Biochemist: A glutamate on one of the target's helices sits beside a stretch of hydrophobic side chains. The target is a YgjP-like metallopeptidase domain-containing protein from the Chryseobacterium group, and the binder is a nanobody, numbered sequentially along its chain.

Target: MVIKWMEKRWGSCTRNGKITLNTELVKAPKVCIEYVMVHELCHLVIRNHTKDFYDLQAKIFPDWQKWKEKLEKTLA

Starting nanobody: QVQLQESGGGLVQPGGSLRLSCAASGSTFIVIAEGWYRQVPGKERELVATILILGSLRFADSARGRFTISRGNAKNTVYLQMNNLKPEDTAVYYCWSFVYGRGPTFTWGQGTQVTVSS

Predicted starting complex, target first:
């Protein structure tokens, strides 16, 4: 896992599963950080934000939307 | 490839407790999330509990306060401790894991029956 300042996003993930997180995430609750990690890793399965992507994300992390919204409010 | 095996199910009286175990085996992998679902016959599987990659715990409302989820100190084991069991907790309990090995994979266990009956 790598932590790096990023101007336009909270995280990214390589095809090898290497996660890069925005340094601004240090200010967020742990569950918000986990939301970013799960979201990026789900893209290794489903690239686009389709129904299937959100179904996979929700199967793993059912209340993900609450923590996405909290992250957006915290780091707007 | 990851294989999951549940154990610890059985028959218990209302108010009783059970501890389910889930042993993971297979190639080396990183656990992104893992947890438990349950299924009452004729209904869809529903989430019970999740451990996220950094250790945060998530619970369904029906499990909150009565169930706990943990990892064993001996790696690759997840436990579901179920307390104050009620007849509505009767179901097949499936462990699941979302892991990264050769790629990301979601895997179900075989299931273990929990029956709560007077």
């Amino acid at each position: 896992m790598v932590i790096k300042w990023m101007e336009k996003r909270w995280g990214s993930c390589t095809r090898n599963g290497k996660i890069t997180l925005n340094t601004e995430l240090v200010k967020a609750p742990k569950v918000c950080i986990e939301y970013v990690m799960v979201h990026e890793l789900c893209h290794l399965v489903i690239r686009n934000h389709t129904k299937d992507f959100y179904d996979l994300q929700a199967k793993i992390f059912p209340d993900w939307q609450k923590w996405k919204e909290k992250l957006e409010k915290t780091l707007a | 490839q990851v294989q999951l095996q549940e154990s610890g199910g059985g028959l218990v009286q209302p108010g009783g407790s059970l501890r389910l175990s889930c042993a993971a085996s297979g190639s080396t992998f990183i656990v992104i999330a893992e947890g438990w679902y349950r299924q009452v016959p004729g209904k869809e599987r529903e989430l019970v509990a999740t451990i996220l990659i950094l250790g945060s715990l998530r619970f369904a409302d029906s499990a909150r306060g009565r169930f706990t989820i943990s990892r064993g100190n001996a790696k690759n084991t997840v436990y579901l401790q179920m307390n104050n069991l009620k007849p509505e907790d009767t179901a097949v309990y499936y462990c699941w894991s979302f892991v990264y090995g050769r790629g990301p994979t979601f895997t179900w266990g075989q299931g273990t029956q929990v029956t709560v009956s007077s």

Structural biologist: That glutamate is target E34, which hydrogen-bonds to the nanobody's CDR2, while CDR3 lies against target L44, V45 and I60. All structures and binding effects here are computed, not measured. Each variant is compared with the incumbent, the best design so far.

Biochemist: What comes of L to V at position 54 with F to I at position 98?

Structural biologist: That variant is expected to be a much weaker binder. In the incumbent, CDR2's L54 rests on target K30, I33, E34 and M37, and CDR3's F98 on V45 and I60. The smaller replacements may underfill those sites, but no reliable pose emerges.

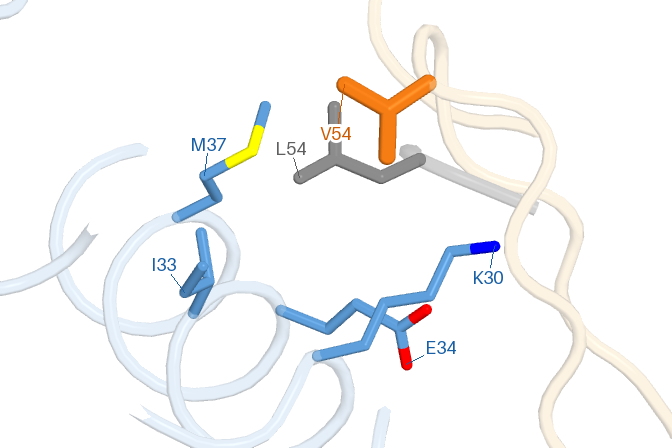
L to V at position 54 near target K30, I33, E34 and M37, with old side chains gray, new ones orange and target residues blue throughout. These views use one predicted model apiece and draw its polar contacts as dashes; the description keeps to bonds found in a majority of the models.

Biochemist: And S to F at position 56 with Y to Q at position 100?

Structural biologist: A much weaker binder is expected, with no trustworthy placement. Phenylalanine cannot make S56's side-chain hydrogen bond to target E34, and glutamine lacks the ring Y100 lays against target G17 and L44. Either could matter.

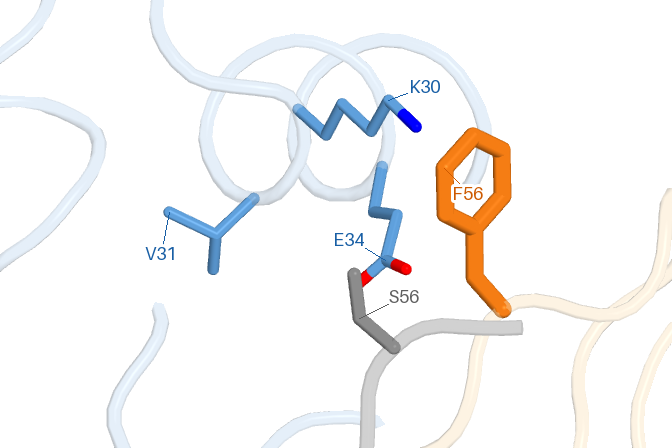
S to F at position 56 near target K30, V31 and E34.

Biochemist: G to Y at position 55 with F to Y at position 106?

Structural biologist: This is expected to be a weaker binder. Position 55 keeps its backbone hydrogen bond to target E34, but the ring at 106 leaves target K59 and I60 for L56, perhaps to accommodate its hydroxyl.

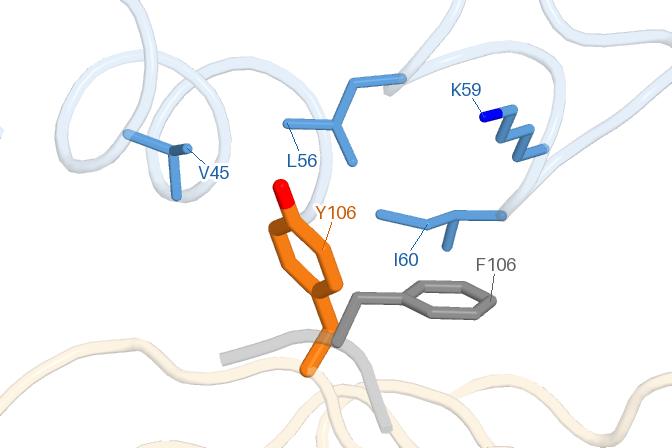
F to Y at position 106 near target L56, K59 and I60.

Biochemist: S to T at position 56 with F to N at position 98?

Structural biologist: Expect a much weaker binder. Its pose is unresolved. Threonine keeps a hydroxyl, so I suspect the polar asparagine facing target V45 and I60, though the edits are not separated.

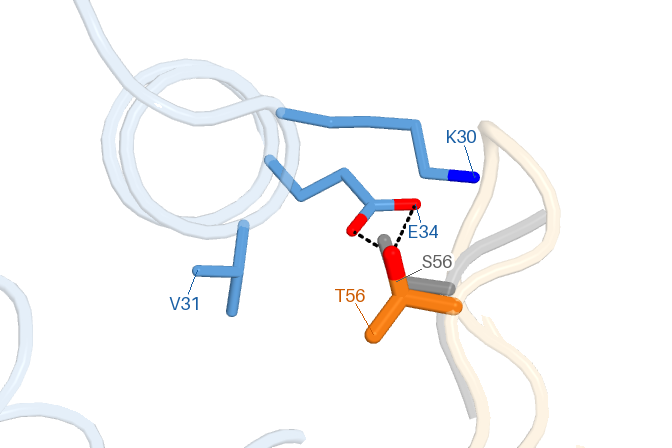
S to T at position 56 near target V31 and E34.

Biochemist: L to K at position 54 with Y to S at position 100?

Structural biologist: It too is expected to be a much weaker binder, and finds no convincing pose. Lysine would bring positive charge near target K30, and serine gives up Y100's broad packing surface.

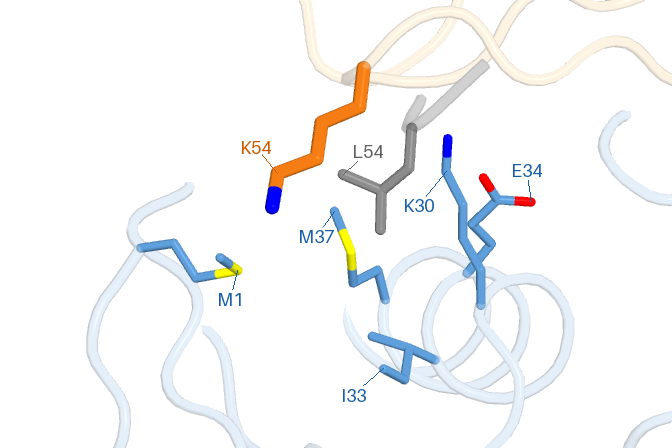
L to K at position 54 near target K30, I33, E34 and M37.

Biochemist: L to F at position 54 with P to R at position 104?

Structural biologist: This one is expected to be a stronger binder and becomes the incumbent, carrying both edits. F54 keeps leucine's partners, and nanobody I32 gains target M37 and V38. R104 makes no lasting contact where proline touched target L44 and V45. The ring plausibly fills its site better, but cannot take sole credit.

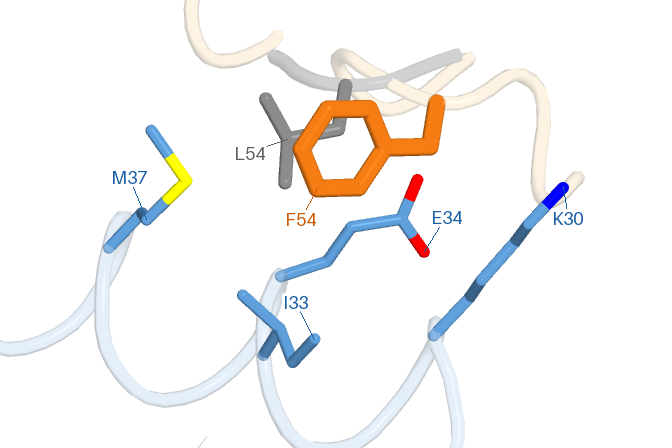
L to F at position 54 near target K30, I33, E34 and M37.

Biochemist: F to L at position 54 with F to H at position 106?

Structural biologist: The result is expected to be a weaker binder. Leucine now misses target M37, and the more polar histidine trades target I60 for V45. Both changes may thin the hydrophobic packing.

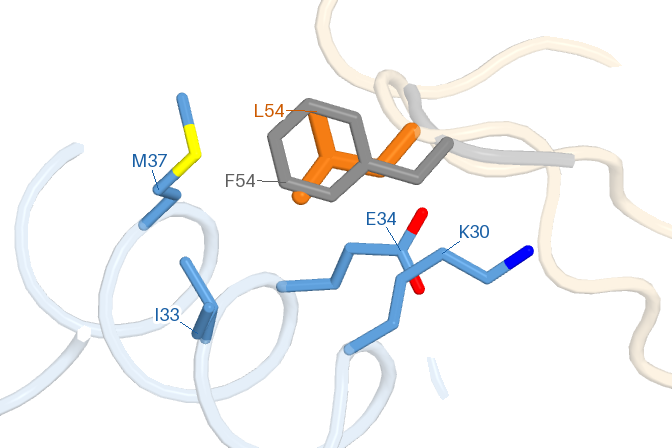
F to L at position 54 near target I33, E34 and M37.

Biochemist: F to R at position 54 with T to L at position 105?

Structural biologist: A much weaker binder is expected, with no dependable pose. Arginine puts charge where F54 covers target I33 and M37, while leucine might crowd the spot where T105 meets target L41 and V45.

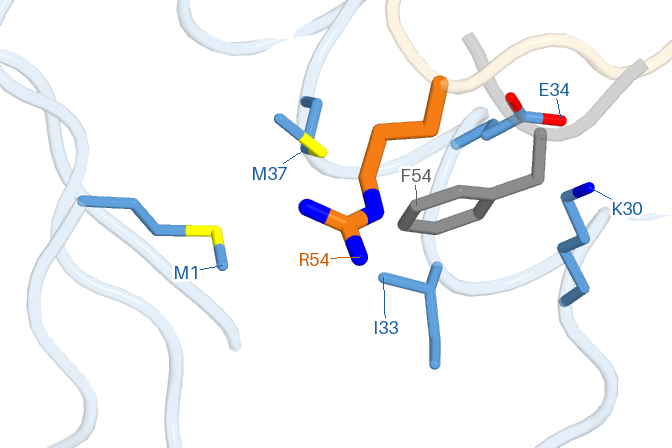
F to R at position 54 near target K30, I33 and M37.

Biochemist: R to K at position 58 with Y to L at position 100?

Structural biologist: That is expected to be a weaker binder. Lysine preserves the salt bridge to target D63 but loses P62. The incumbent's Y100 hydrogen-bonds to the target backbone at M1, G17 and I19. Leucine still packs nearby but makes none of those bonds, a likely cost.

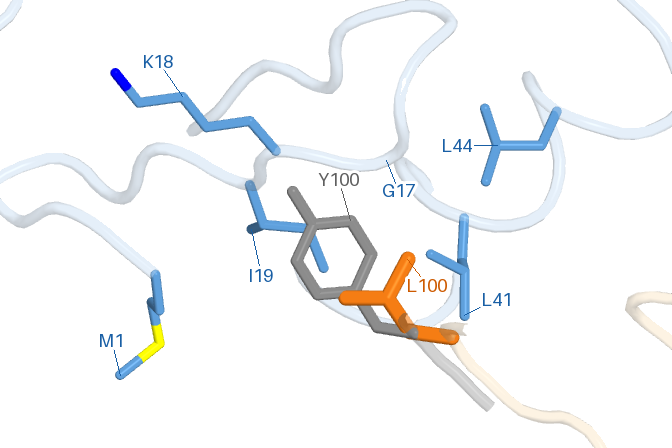
Y to L at position 100 near target M1, G17, I19 and L41.

Biochemist: R to E at position 58 with F to N at position 98?

Structural biologist: The pair is expected to give a much weaker binder. No firm pose appears. Glutamate could repel target D63, arginine's former partner, and asparagine is a poor match for target L41, C42 and I60, which F98 now touches.

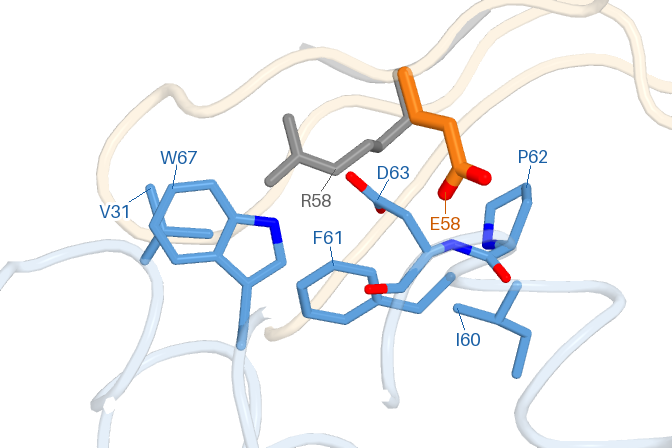
R to E at position 58, overlaid on the earlier design's pose, near target F61, P62 and D63.

Biochemist: L to Y at position 52 with R to Y at position 58?

Structural biologist: Expect a stronger binder, and both tyrosines pass into the new incumbent. In CDR2, Y52 retains target E34 and F61 and adds I60, including a hydrogen bond to its backbone. Y58 lies against target P62 and D63, so the salt bridge appears dispensable.

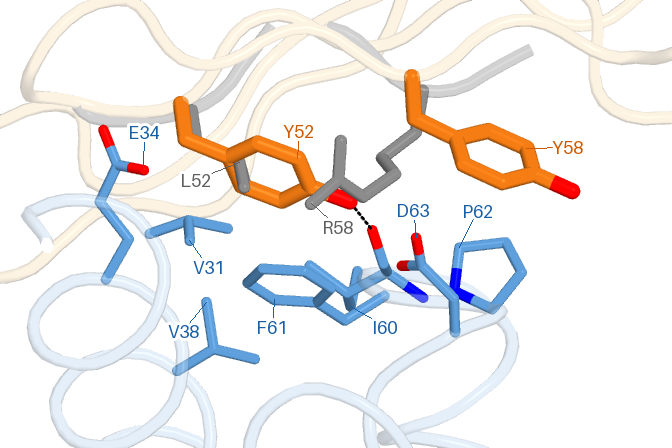
L to Y at position 52 and R to Y at position 58 near target E34, I60, F61, P62 and D63.

Biochemist: Y to D at position 52 with F to T at position 54?

Structural biologist: This is expected to be a much weaker binder. The model cannot place it reliably. Both rings disappear from the surface around target E34, and aspartate would set a like charge beside that glutamate.

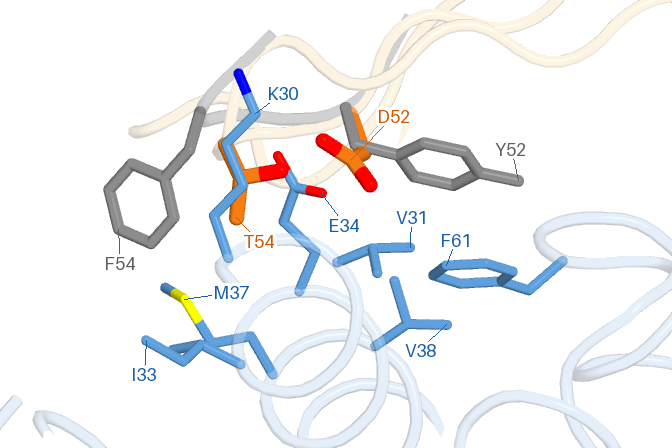
Y to D at position 52 and F to T at position 54, overlaid on the earlier design's pose, near target E34, M37 and F61.

Biochemist: S to H at position 56 with F to W at position 106?

Structural biologist: A stronger binder is expected, so this becomes the incumbent. H56 gives up serine's side-chain bond to target E34, keeps the backbone one and reaches target F61 and W67. W106 holds target K59 and I60 while adding L56. Broader packing at either position could explain it.

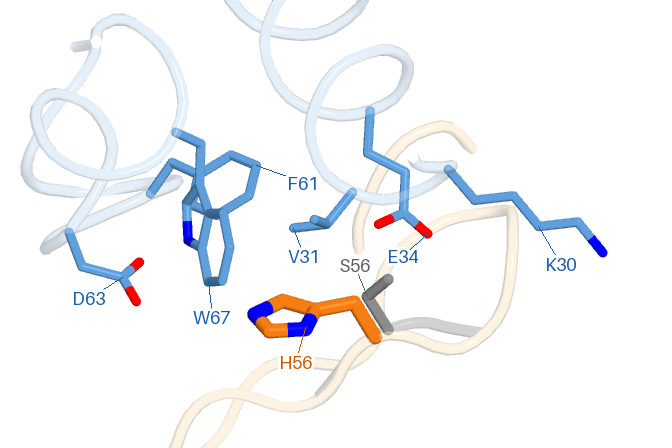
S to H at position 56 near target V31, E34, F61 and W67.

Biochemist: Y to V at position 52 with G to N at position 55?

Structural biologist: It is expected to be a weaker binder. N55 keeps the backbone bond to target E34, but valine loses tyrosine's contact with target V38 and its bond to I60. New hydrogen bonds elsewhere apparently do not compensate.

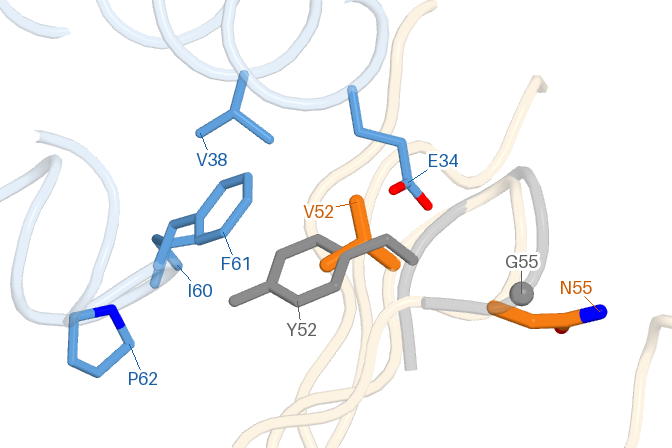
Y to V at position 52 and G to N at position 55 near target E34, V38 and I60.

Biochemist: Y to M at position 52 with V to I at position 99?

Structural biologist: Again a weaker binder is expected. Position 99 only grazes target L41 either way, whereas methionine loses the same contacts as valine at 52. That points to tyrosine's ring and hydroxyl.

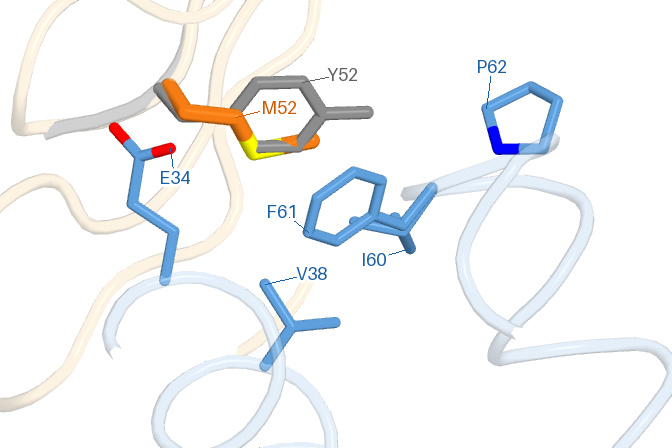
Y to M at position 52 near target E34, V38, I60 and F61.

Biochemist: F to L at position 54 with Y to R at position 58?

Structural biologist: This variant is expected to be a much weaker binder. The salt bridge to target D63 returns, but L54 misses target M37, and nanobody H56 loses target F61 and W67. The CDR2 rings may support one another's packing.

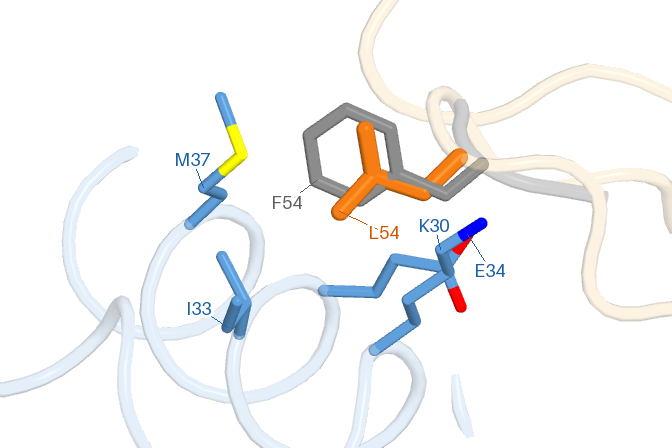
F to L at position 54 near target K30, I33, E34 and M37.

Biochemist: Which design comes out best, and what does this target want?

Structural biologist: The incumbent with Y52, F54, H56, Y58, R104 and W106 has a confidently modelled interface and is expected to be a much stronger binder than the start.

Final nanobody: QVQLQESGGGLVQPGGSLRLSCAASGSTFIVIAEGWYRQVPGKERELVATIYIFGHLYFADSARGRFTISRGNAKNTVYLQMNNLKPEDTAVYYCWSFVYGRGRTWTWGQGTQVTVSS

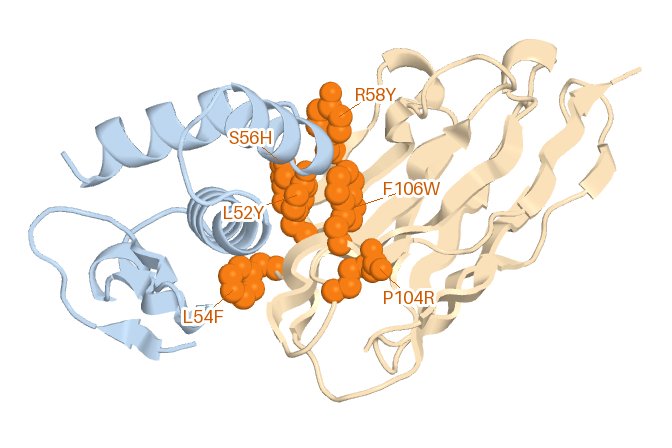
The final complex, with target pale blue, nanobody pale orange and side chains differing from the start as orange spheres.

Structural biologist: The predictions favor a ring-rich CDR2 whose backbone at 54 to 56 hydrogen-bonds to target E34. That means tyrosine at 52 reaching target I60, phenylalanine at 54 over I33 and M37, histidine at 56 against F61 and W67, and tyrosine at 58 on P62.

In CDR3, they favor F98 on target L41, C42 and I60, Y100 bonding to the target strand at G17 and I19, and W106 across L56, K59 and I60. They disfavor smaller or charged side chains at 52 and 54, and losing the rings at 98 or 100. Because the edits come in pairs, each individual preference remains an inference.